# Reading a nanobody interface with a prophage protein

The target is a prophage protein from Lactiplantibacillus, possibly just one domain of it: MSKLPQILYFWNEDNELDHSEFFMTDDELPNPLPGNATPVAPTNGLYEPITWDGTTWNGTDKDEWLAAHPVPVPEPSEQDKTNAALMLQIAQNKTAQDQFNAQAMLAIAAQNGGTN

The starting binder is a 125-residue nanobody: QVQLQESGGGLVQAGGSLRLSCAASGRTSSIILMGWFRQAPGKEREFVAAIHWESGTTKYVDSVKGRFTISRDNSKNTVYLEMNSLKPEDTAVYYCGAIAIGRSPHYITEENWYWGQGTQVTVSS

In silico complex, binder last:
Amino acid sequence: MSKLPQILYFWNEDNELDHSEFFMTDDELPNPLPGNATPVAPTNGLYEPITWDGTTWNGTDKDEWLAAHPVPVPEPSEQDKTNAALMLQIAQNKTAQDQFNAQAMLAIAAQNGGTN
Amino acid sequence: QVQLQESGGGLVQAGGSLRLSCAASGRTSSIILMGWFRQAPGKEREFVAAIHWESGTTKYVDSVKGRFTISRDNSKNTVYLEMNSLKPEDTAVYYCGAIAIGRSPHYITEENWYWGQGTQVTVSS
Repeated sequence: MSKLPQILYFWNEDNELDHSEFFMTDDELPNPLPGNATPVAPTNGLYEPITWDGTTWNGTDKDEWLAAHPVPVPEPSEQDKTNAALMLQIAQNKTAQDQFNAQAMLAIAAQNGGTN
Repeated sequence: QVQLQESGGGLVQAGGSLRLSCAASGRTSSIILMGWFRQAPGKEREFVAAIHWESGTTKYVDSVKGRFTISRDNSKNTVYLEMNSLKPEDTAVYYCGAIAIGRSPHYITEENWYWGQGTQVTVSS
């Protein structure tokens, strides 16, 4: 096989993976390598940002990454909104009914206890 | 895993043109490079062209510079090779190849590439 492309991976000021470049021959590869580059590839499945620690690439913690990238909550449908409004109205009507019944019982009790 | 499917090969007269396509599927988000290699009868597989997926930077073997153009369509995970001014010497099985993060060691060899099945290009004199 003829010579194959080789890849360098570059980090930024915060040691985060910034970009990669490929090179076809030994003459194209920088020598010495740039101070911010490595031929060491990140492993698959790392969460961004990916950082260089001097020896290898490390991903962001999965839970930390998920907290920073929340899944959008679907918007309620018009049917959902209508159903919620109806259920609220039913609950309010029940509360009003209970309050009326309670006041009526208190009035009855007051009438009976006030015969004195 | 990345799967590659070439198309567009065929028989063409010298001076003619062909366009090869290679569609990638599977874990395509990990692709760093895609490219084309070719293997003529009795010869080893040789590099033709490659494109860096993120930047679009291209490189070619000298024998095809000015005649072949590699390009990509990121939305379709597809790389193309437009071959113009074809010569009988271009006759070969053309293979699409890809390098992905999970298979890219610090020194890349042939076994690190994902390969397609190949498509035959025959250029008659």

The site includes target strand residues P5, Q6, I7, Y9 and S20 to M24, flanked by loops bearing M1 to L4, E28 and P39 to N44. Numbering runs sequentially along each chain, without an antibody scheme. All structures and binding changes here are computational predictions, not observations. Every edit is in the binder, and each mutant is made from and compared with the working design, the best so far.

## CDR1 and its neighboring loops

Problem: What does I32L+H52N+T109N do to the starting nanobody?

Solution: It is predicted to weaken binding. Originally, binder I32 in CDR1 rests against target I7 and Y9, H52 in CDR2 hydrogen-bonds to target S20 and lies against F22, and T109 in CDR3 grazes target L4. The mutant has no reliable modelled pose, so the cause stays open.

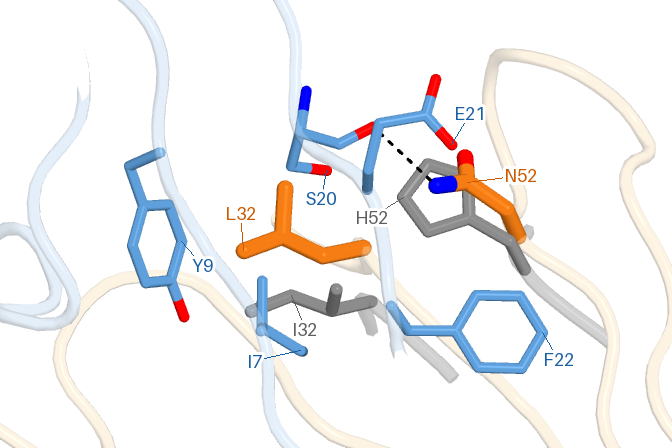
H52N and I32L near target I7, Y9 and S20 to F22, with old side chains gray, new ones orange and target residues blue. Dashes in these pictures mark polar contacts in a single prediction; only those that persist from model to model count as bonds in the text.

Problem: How does L33I+S104T+Y107S fare?

Solution: The predicted effect is negative. In CDR1, binder I33 keeps target F22 but trades P5 for I7. In CDR3, T104 lacks the serine's hydrogen bond to target Y9, and the small S107 no longer reaches Q6. Binder I108 also loses its backbone hydrogen bond to Q6, suggesting a looser hold on this strand.

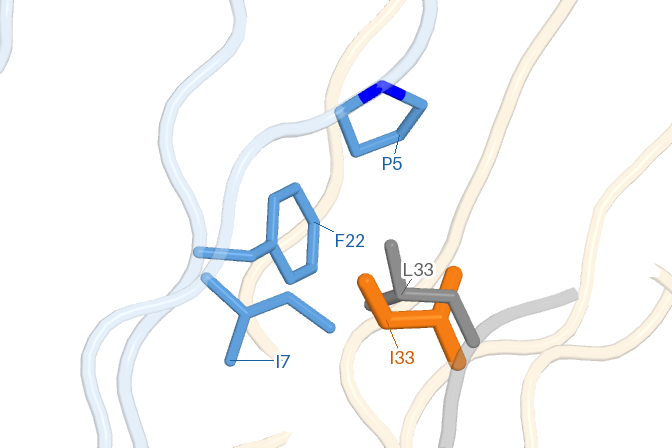
L33I beside target P5, I7 and F22.

Problem: What follows from L33H+Y107W?

Solution: This pair is expected to hurt badly, and no dependable pose emerges. Binder L33 sits against target P5 and F22, a nonpolar patch that may suit polar histidine poorly. Tryptophan also enlarges the binder side chain beside target Q6, so either edit could be responsible.

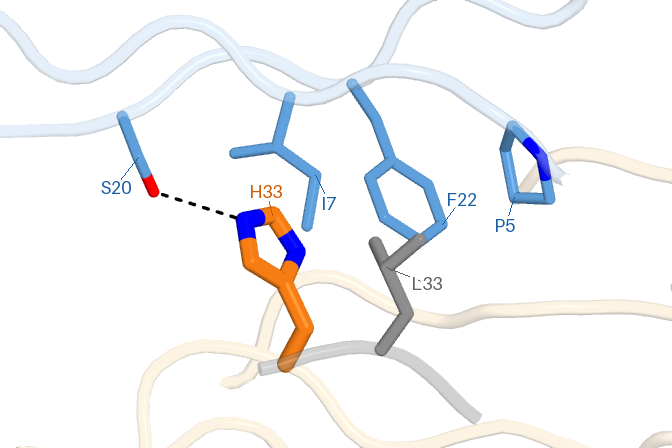
L33H among target P5, I7, S20 and F22.

Problem: What is the effect of L33G+I101T+Y107N?

Solution: It is predicted to be strongly deleterious. Glycine removes the side chain touching target P5 and F22, threonine shrinks the CDR3 residue against target P42 and T43, and asparagine replaces the ring at Q6. Lost nonpolar surface is a plausible cause, though the mutant's pose is too uncertain to check.

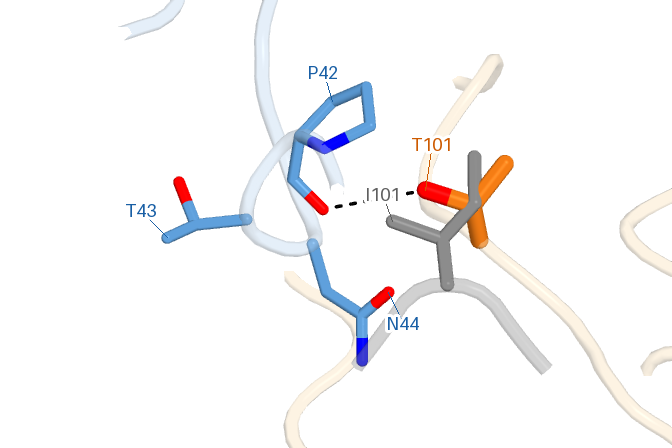
I101T beside target P42, T43 and N44.

Problem: How does the binder respond to R27V+T109I?

Solution: Binding is predicted to weaken greatly, with no trustworthy pose. Binder R27 in CDR1 only brushes target N44, as T109 does target L4. Such faint contacts do not explain the loss.

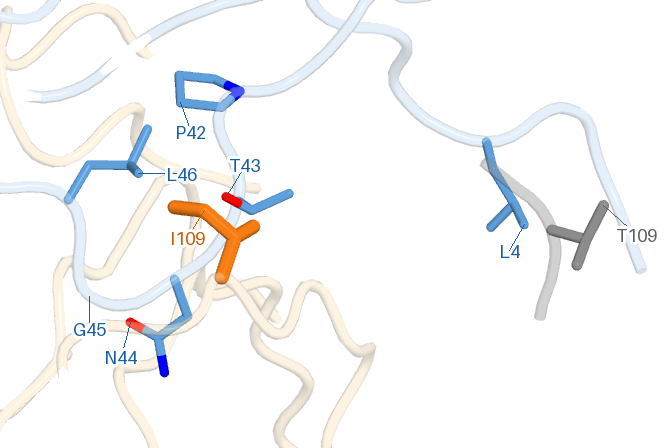
T109I, overlaid on the earlier pose, with target L4 and P42 to L46.

## CDR3 and the central strands

Problem: What happens with I101L+H106P?

Solution: The pair is predicted to be beneficial. Binder L101 keeps target P42 and reaches N44 in place of T43, while P106 adds target V40 to the histidine's contact with P39. Nonpolar side chains plausibly suit this proline-rich target loop, and proline may stiffen CDR3. Neither edit is tested alone, and both enter the working design.

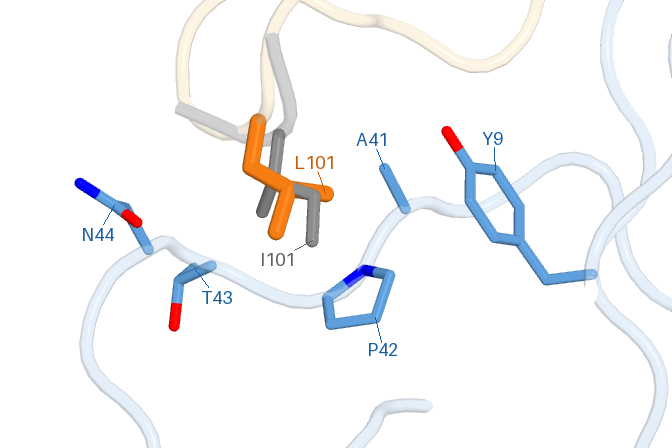
I101L with target Y9 and A41 to N44.

Problem: Where does R27H+I32V+I99P lead?

Solution: The predicted effect is strongly negative. Binder H27 makes no lasting contact, the shorter V32 keeps target I7 but loses Y9, and P99 in CDR3 settles against I7. The binder shifts, pulling P106 off target P39 and V40 and breaking the S104 hydrogen bond to target Y9. A new bond from binder K59 to the target F22 backbone apparently cannot compensate.

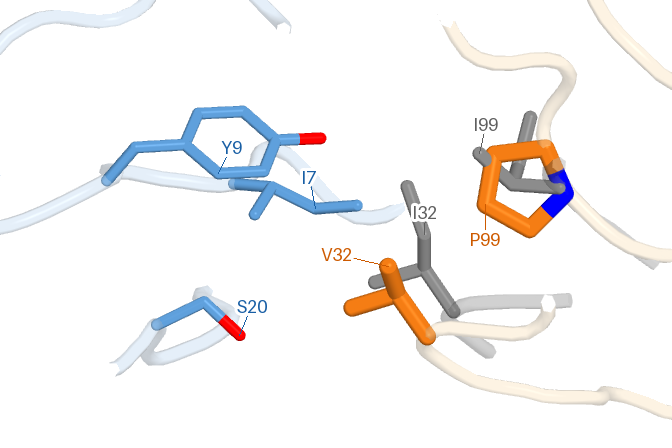
I32V and I99P near target I7, Y9 and S20.

Problem: What should be expected of I32L+A50Y+S104T?

Solution: It is expected to hurt severely, and its pose is unresolved. Binder A50 in CDR2 lies against target F22, where tyrosine may be too bulky. The other edits alter the residues meeting target I7 and Y9, so crowding is only one possibility.

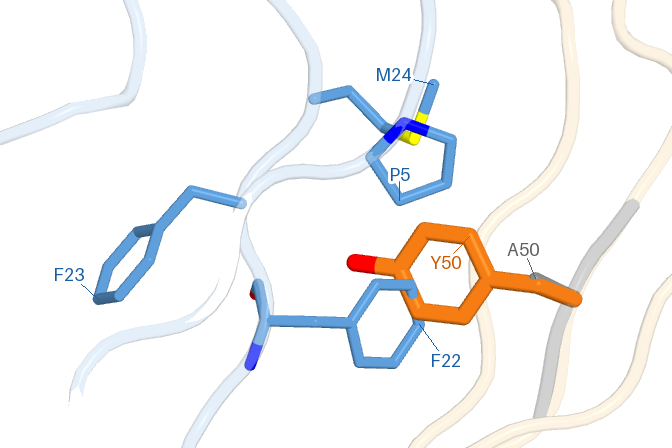
A50Y, overlaid on the earlier pose, with target P5 and F22 to M24.

Problem: How does I32K+L33H+G102H compare?

Solution: A large loss of binding is predicted, without a credible pose. Binder I32 and L33 together cover target P5, I7, Y9 and F22, and burying charged or polar groups there is probably costly. Histidine also adds bulk to CDR3 where glycine just skims target N44.

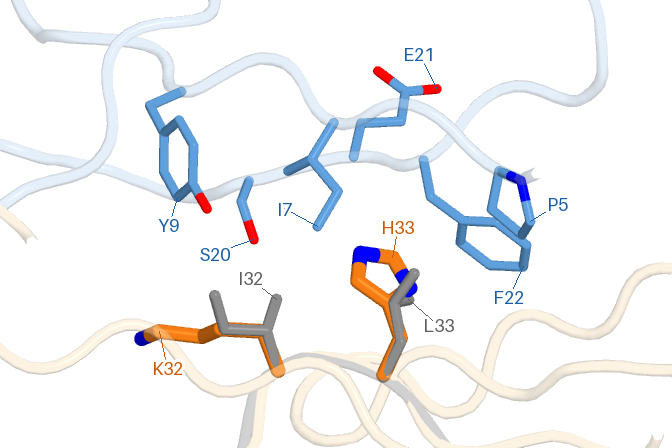
L33H and I32K, overlaid on the earlier pose, with target P5, I7, Y9 and S20 to F22.

## CDR2 and the strand edges

Problem: What does H52N+P106L change?

Solution: It is predicted to be deleterious. Binder N52 preserves the hydrogen bonds to target S20 and the contact with F22, but no longer nestles against S20. L106 still meets target P39 and V40, while binder I32 loses target I7. Keeping the hydrogen bonds seems insufficient, and the histidine's shape or the proline's rigidity may matter too.

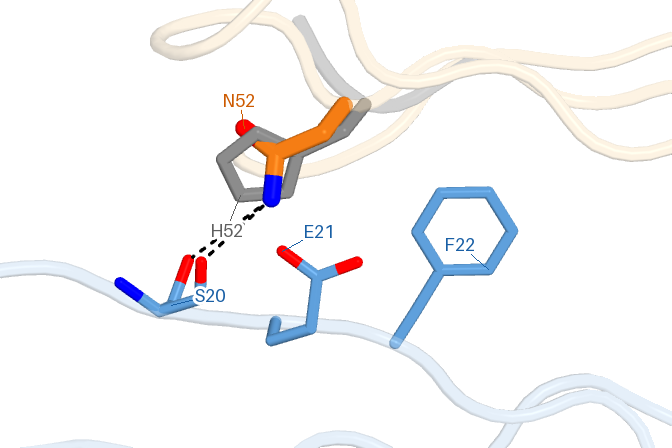
H52N beside target S20, E21 and F22.

Problem: What comes of L33I+K59R+Y107E?

Solution: The mutant is predicted to weaken binding sharply and has no reliable pose. Binder K59 in CDR2 lies along target F22 and M24 and forms a salt bridge with E28. Arginine keeps the charge but changes the geometry. Its effect cannot be separated from the altered branching at binder position 33 or the new negative charge near target Q6.

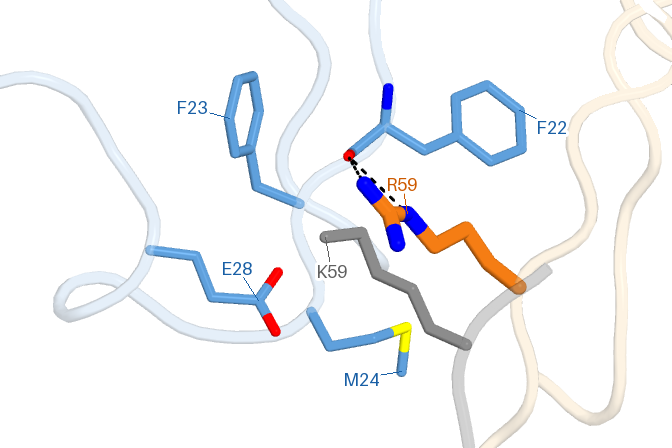
K59R with target F22 to M24 and E28.

Problem: How does I32V+Y107S+I108L perform?

Solution: It is expected to hurt. Binder V32 loses target Y9, and S107 leaves Q6 to graze P39 and V40. L108 gives up both the backbone hydrogen bond to target Q6 and the packing against Q6 and I7. As the binder moves, framework residues E44 and F47 lose their hydrogen bonds to target M1 and S2, which probably outweighs the contacts gained elsewhere.

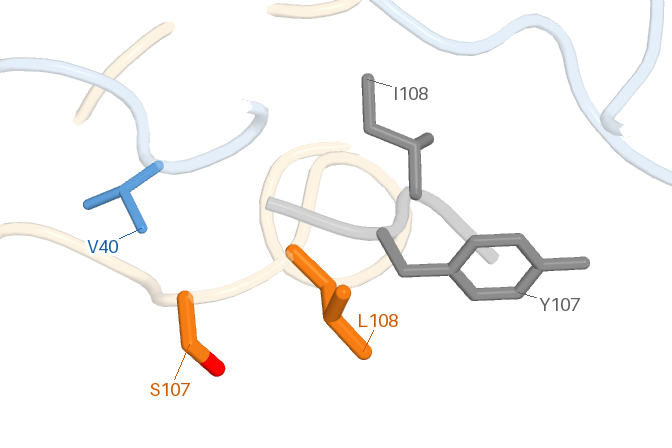
I108L and Y107S near target V40, with the old binder overlaid on the new pose.

Problem: What is the result of R27L+H52I?

Solution: The predicted effect is very negative, and no convincing pose is found. Isoleucine's side chain cannot supply the hydrogen bonding that binder H52 offers target S20. That is a reasonable suspect, but the edit also comes with the loss of R27, near target N44.

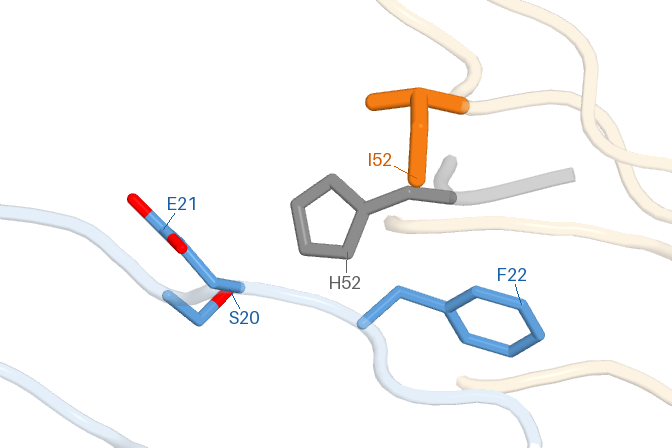
H52I beside target S20, E21 and F22.

## CDR3 and the edge of the site

Problem: What does T58L+P105Y do?

Solution: Weaker binding is predicted. Binder L58 in CDR2 loses the threonine's faint touch on target F22, while Y105 in CDR3 reaches target W65 instead of brushing P39. The pose shifts, and binder F47, S104 and P106 lose target S2, Y9 and P39, respectively. The new aromatic contact seems a poor trade.

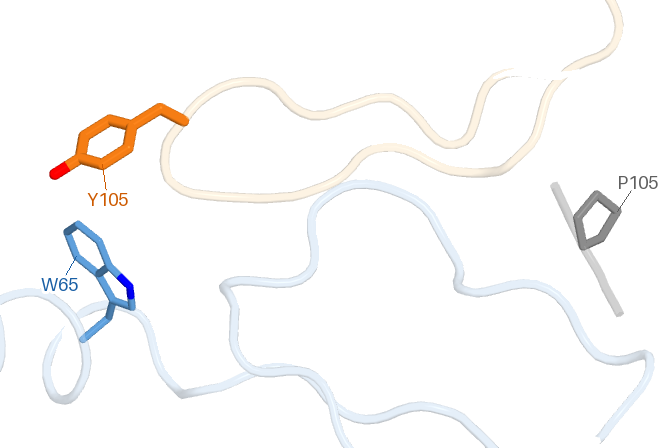
P105Y near target W65, with the old binder overlaid on the new pose.

Problem: How does I32V+L101P+P106S turn out?

Solution: It is predicted to be deleterious. Binder V32 again misses target Y9, P101 meets A41 instead of P42 and N44, and S106 only skims P39. The salt bridge from binder K59 to target E28 and the S104 bond to target Y9 also disappear. Despite some new contacts, the smaller side chains appear to cover the site less well.

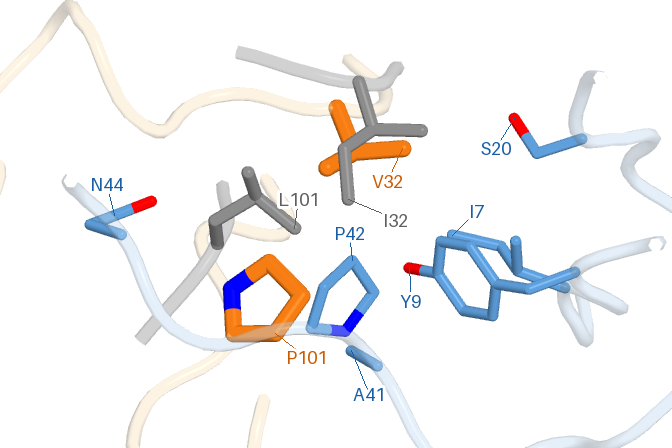
L101P and I32V with target I7, Y9, S20, A41, P42 and N44.

Problem: What happens with Y107Q+I108L?

Solution: The pair is expected to hurt greatly. Both residues leave target Q6 as the pose shifts. Binder Q107 hydrogen-bonds to the target G45 backbone, and L108 pairs its backbone with G45 and L46 while touching P42, E48 and I50. Meanwhile, binder I32 and L33 lose target I7, and F47 loses S2. The new contacts seem to come at the expense of the central ones.

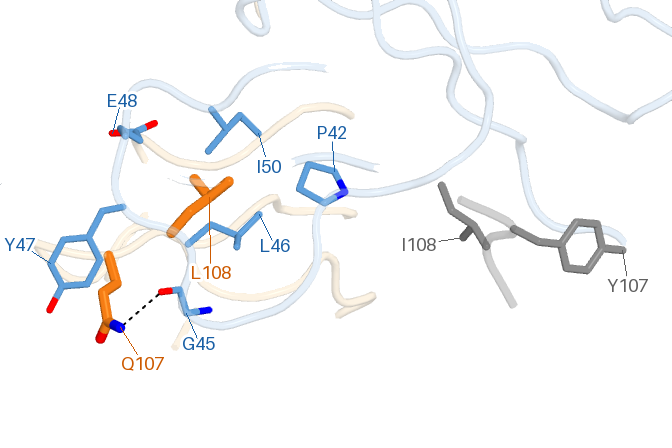
I108L and Y107Q with target P42, G45 to E48 and I50, with the old binder overlaid on the new pose.

Problem: What is the effect of A50V+S104G?

Solution: It is predicted to be highly deleterious. Binder V50 still touches target F22, but G104 loses the hydrogen bond to target Y9. Binder F47, L101 and Y107 also lose target P5, N44 and Q6, respectively. Valine may crowd the interface or glycine may loosen CDR3, and the pair cannot distinguish these explanations.

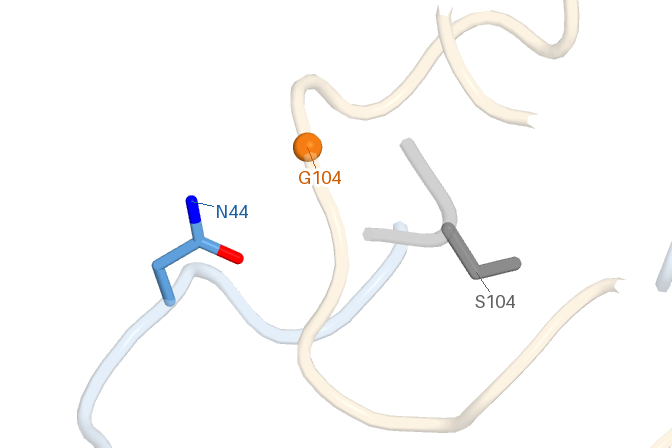
S104G near target N44, with the old binder overlaid on the new pose.

Problem: How does S30D+Y107I+N112D fare?

Solution: It is predicted to strengthen binding. In CDR1, binder D30 turns a passing touch on target N44 into a hydrogen bond, as suits a carboxylate facing an amide. I107 only grazes target Q6, and position 112 in CDR3 has no stable contact before or after. Binder S104 loses its bond to target Y9, so that bond appears dispensable. The N44 bond may explain the gain, but no edit is isolated. All three join the working design.

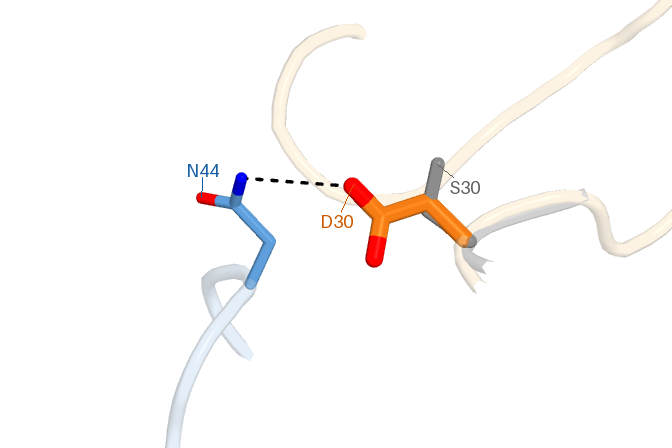
S30D beside target N44.

## What this target wants

The best design carries S30D+I101L+H106P+Y107I+N112D and is predicted to bind much better than the start, with moderate confidence in its modelled interface.

Its sequence is: QVQLQESGGGLVQAGGSLRLSCAASGRTSDIILMGWFRQAPGKEREFVAAIHWESGTTKYVDSVKGRFTISRDNSKNTVYLEMNSLKPEDTAVYYCGAIALGRSPPIITEEDWYWGQGTQVTVSS

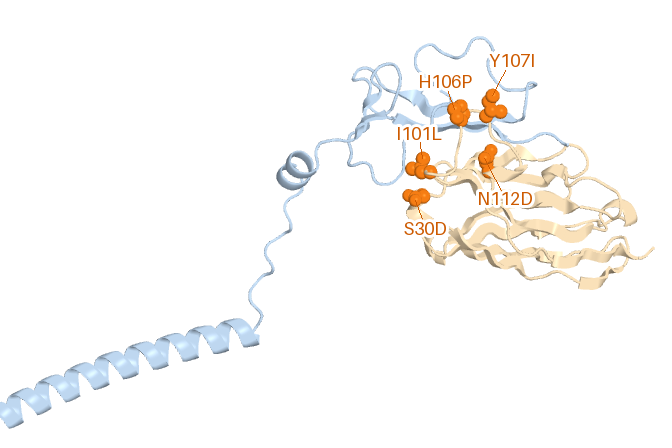
The whole final complex, with the target pale blue, the binder pale orange and side chains that differ from the start as orange spheres.

The predictions favor a nonpolar center, with binder I32, L33 and a small A50 covering target P5, I7, Y9 and F22. Binder I108 holds target Q6 and I7, and framework F47 and CDR3 W113 add cover at P5. On the target's proline-rich loop, the favored design places nonpolar L101 against P42 and N44, and P106 against P39 and V40.

Around this center, the predictions favor matched polar partners: binder H52 for target S20, K59 for E28 and D30 for N44. Framework E44 and F47 add hydrogen bonds to target M1 and S2.

They disfavor mutants with polar or smaller residues at binder positions 32 and 33, added bulk at 50, or replacements for H52 or I108, as well as new contacts that come with a shifted pose. Because every mutant combines edits, these preferences are inferences about each position.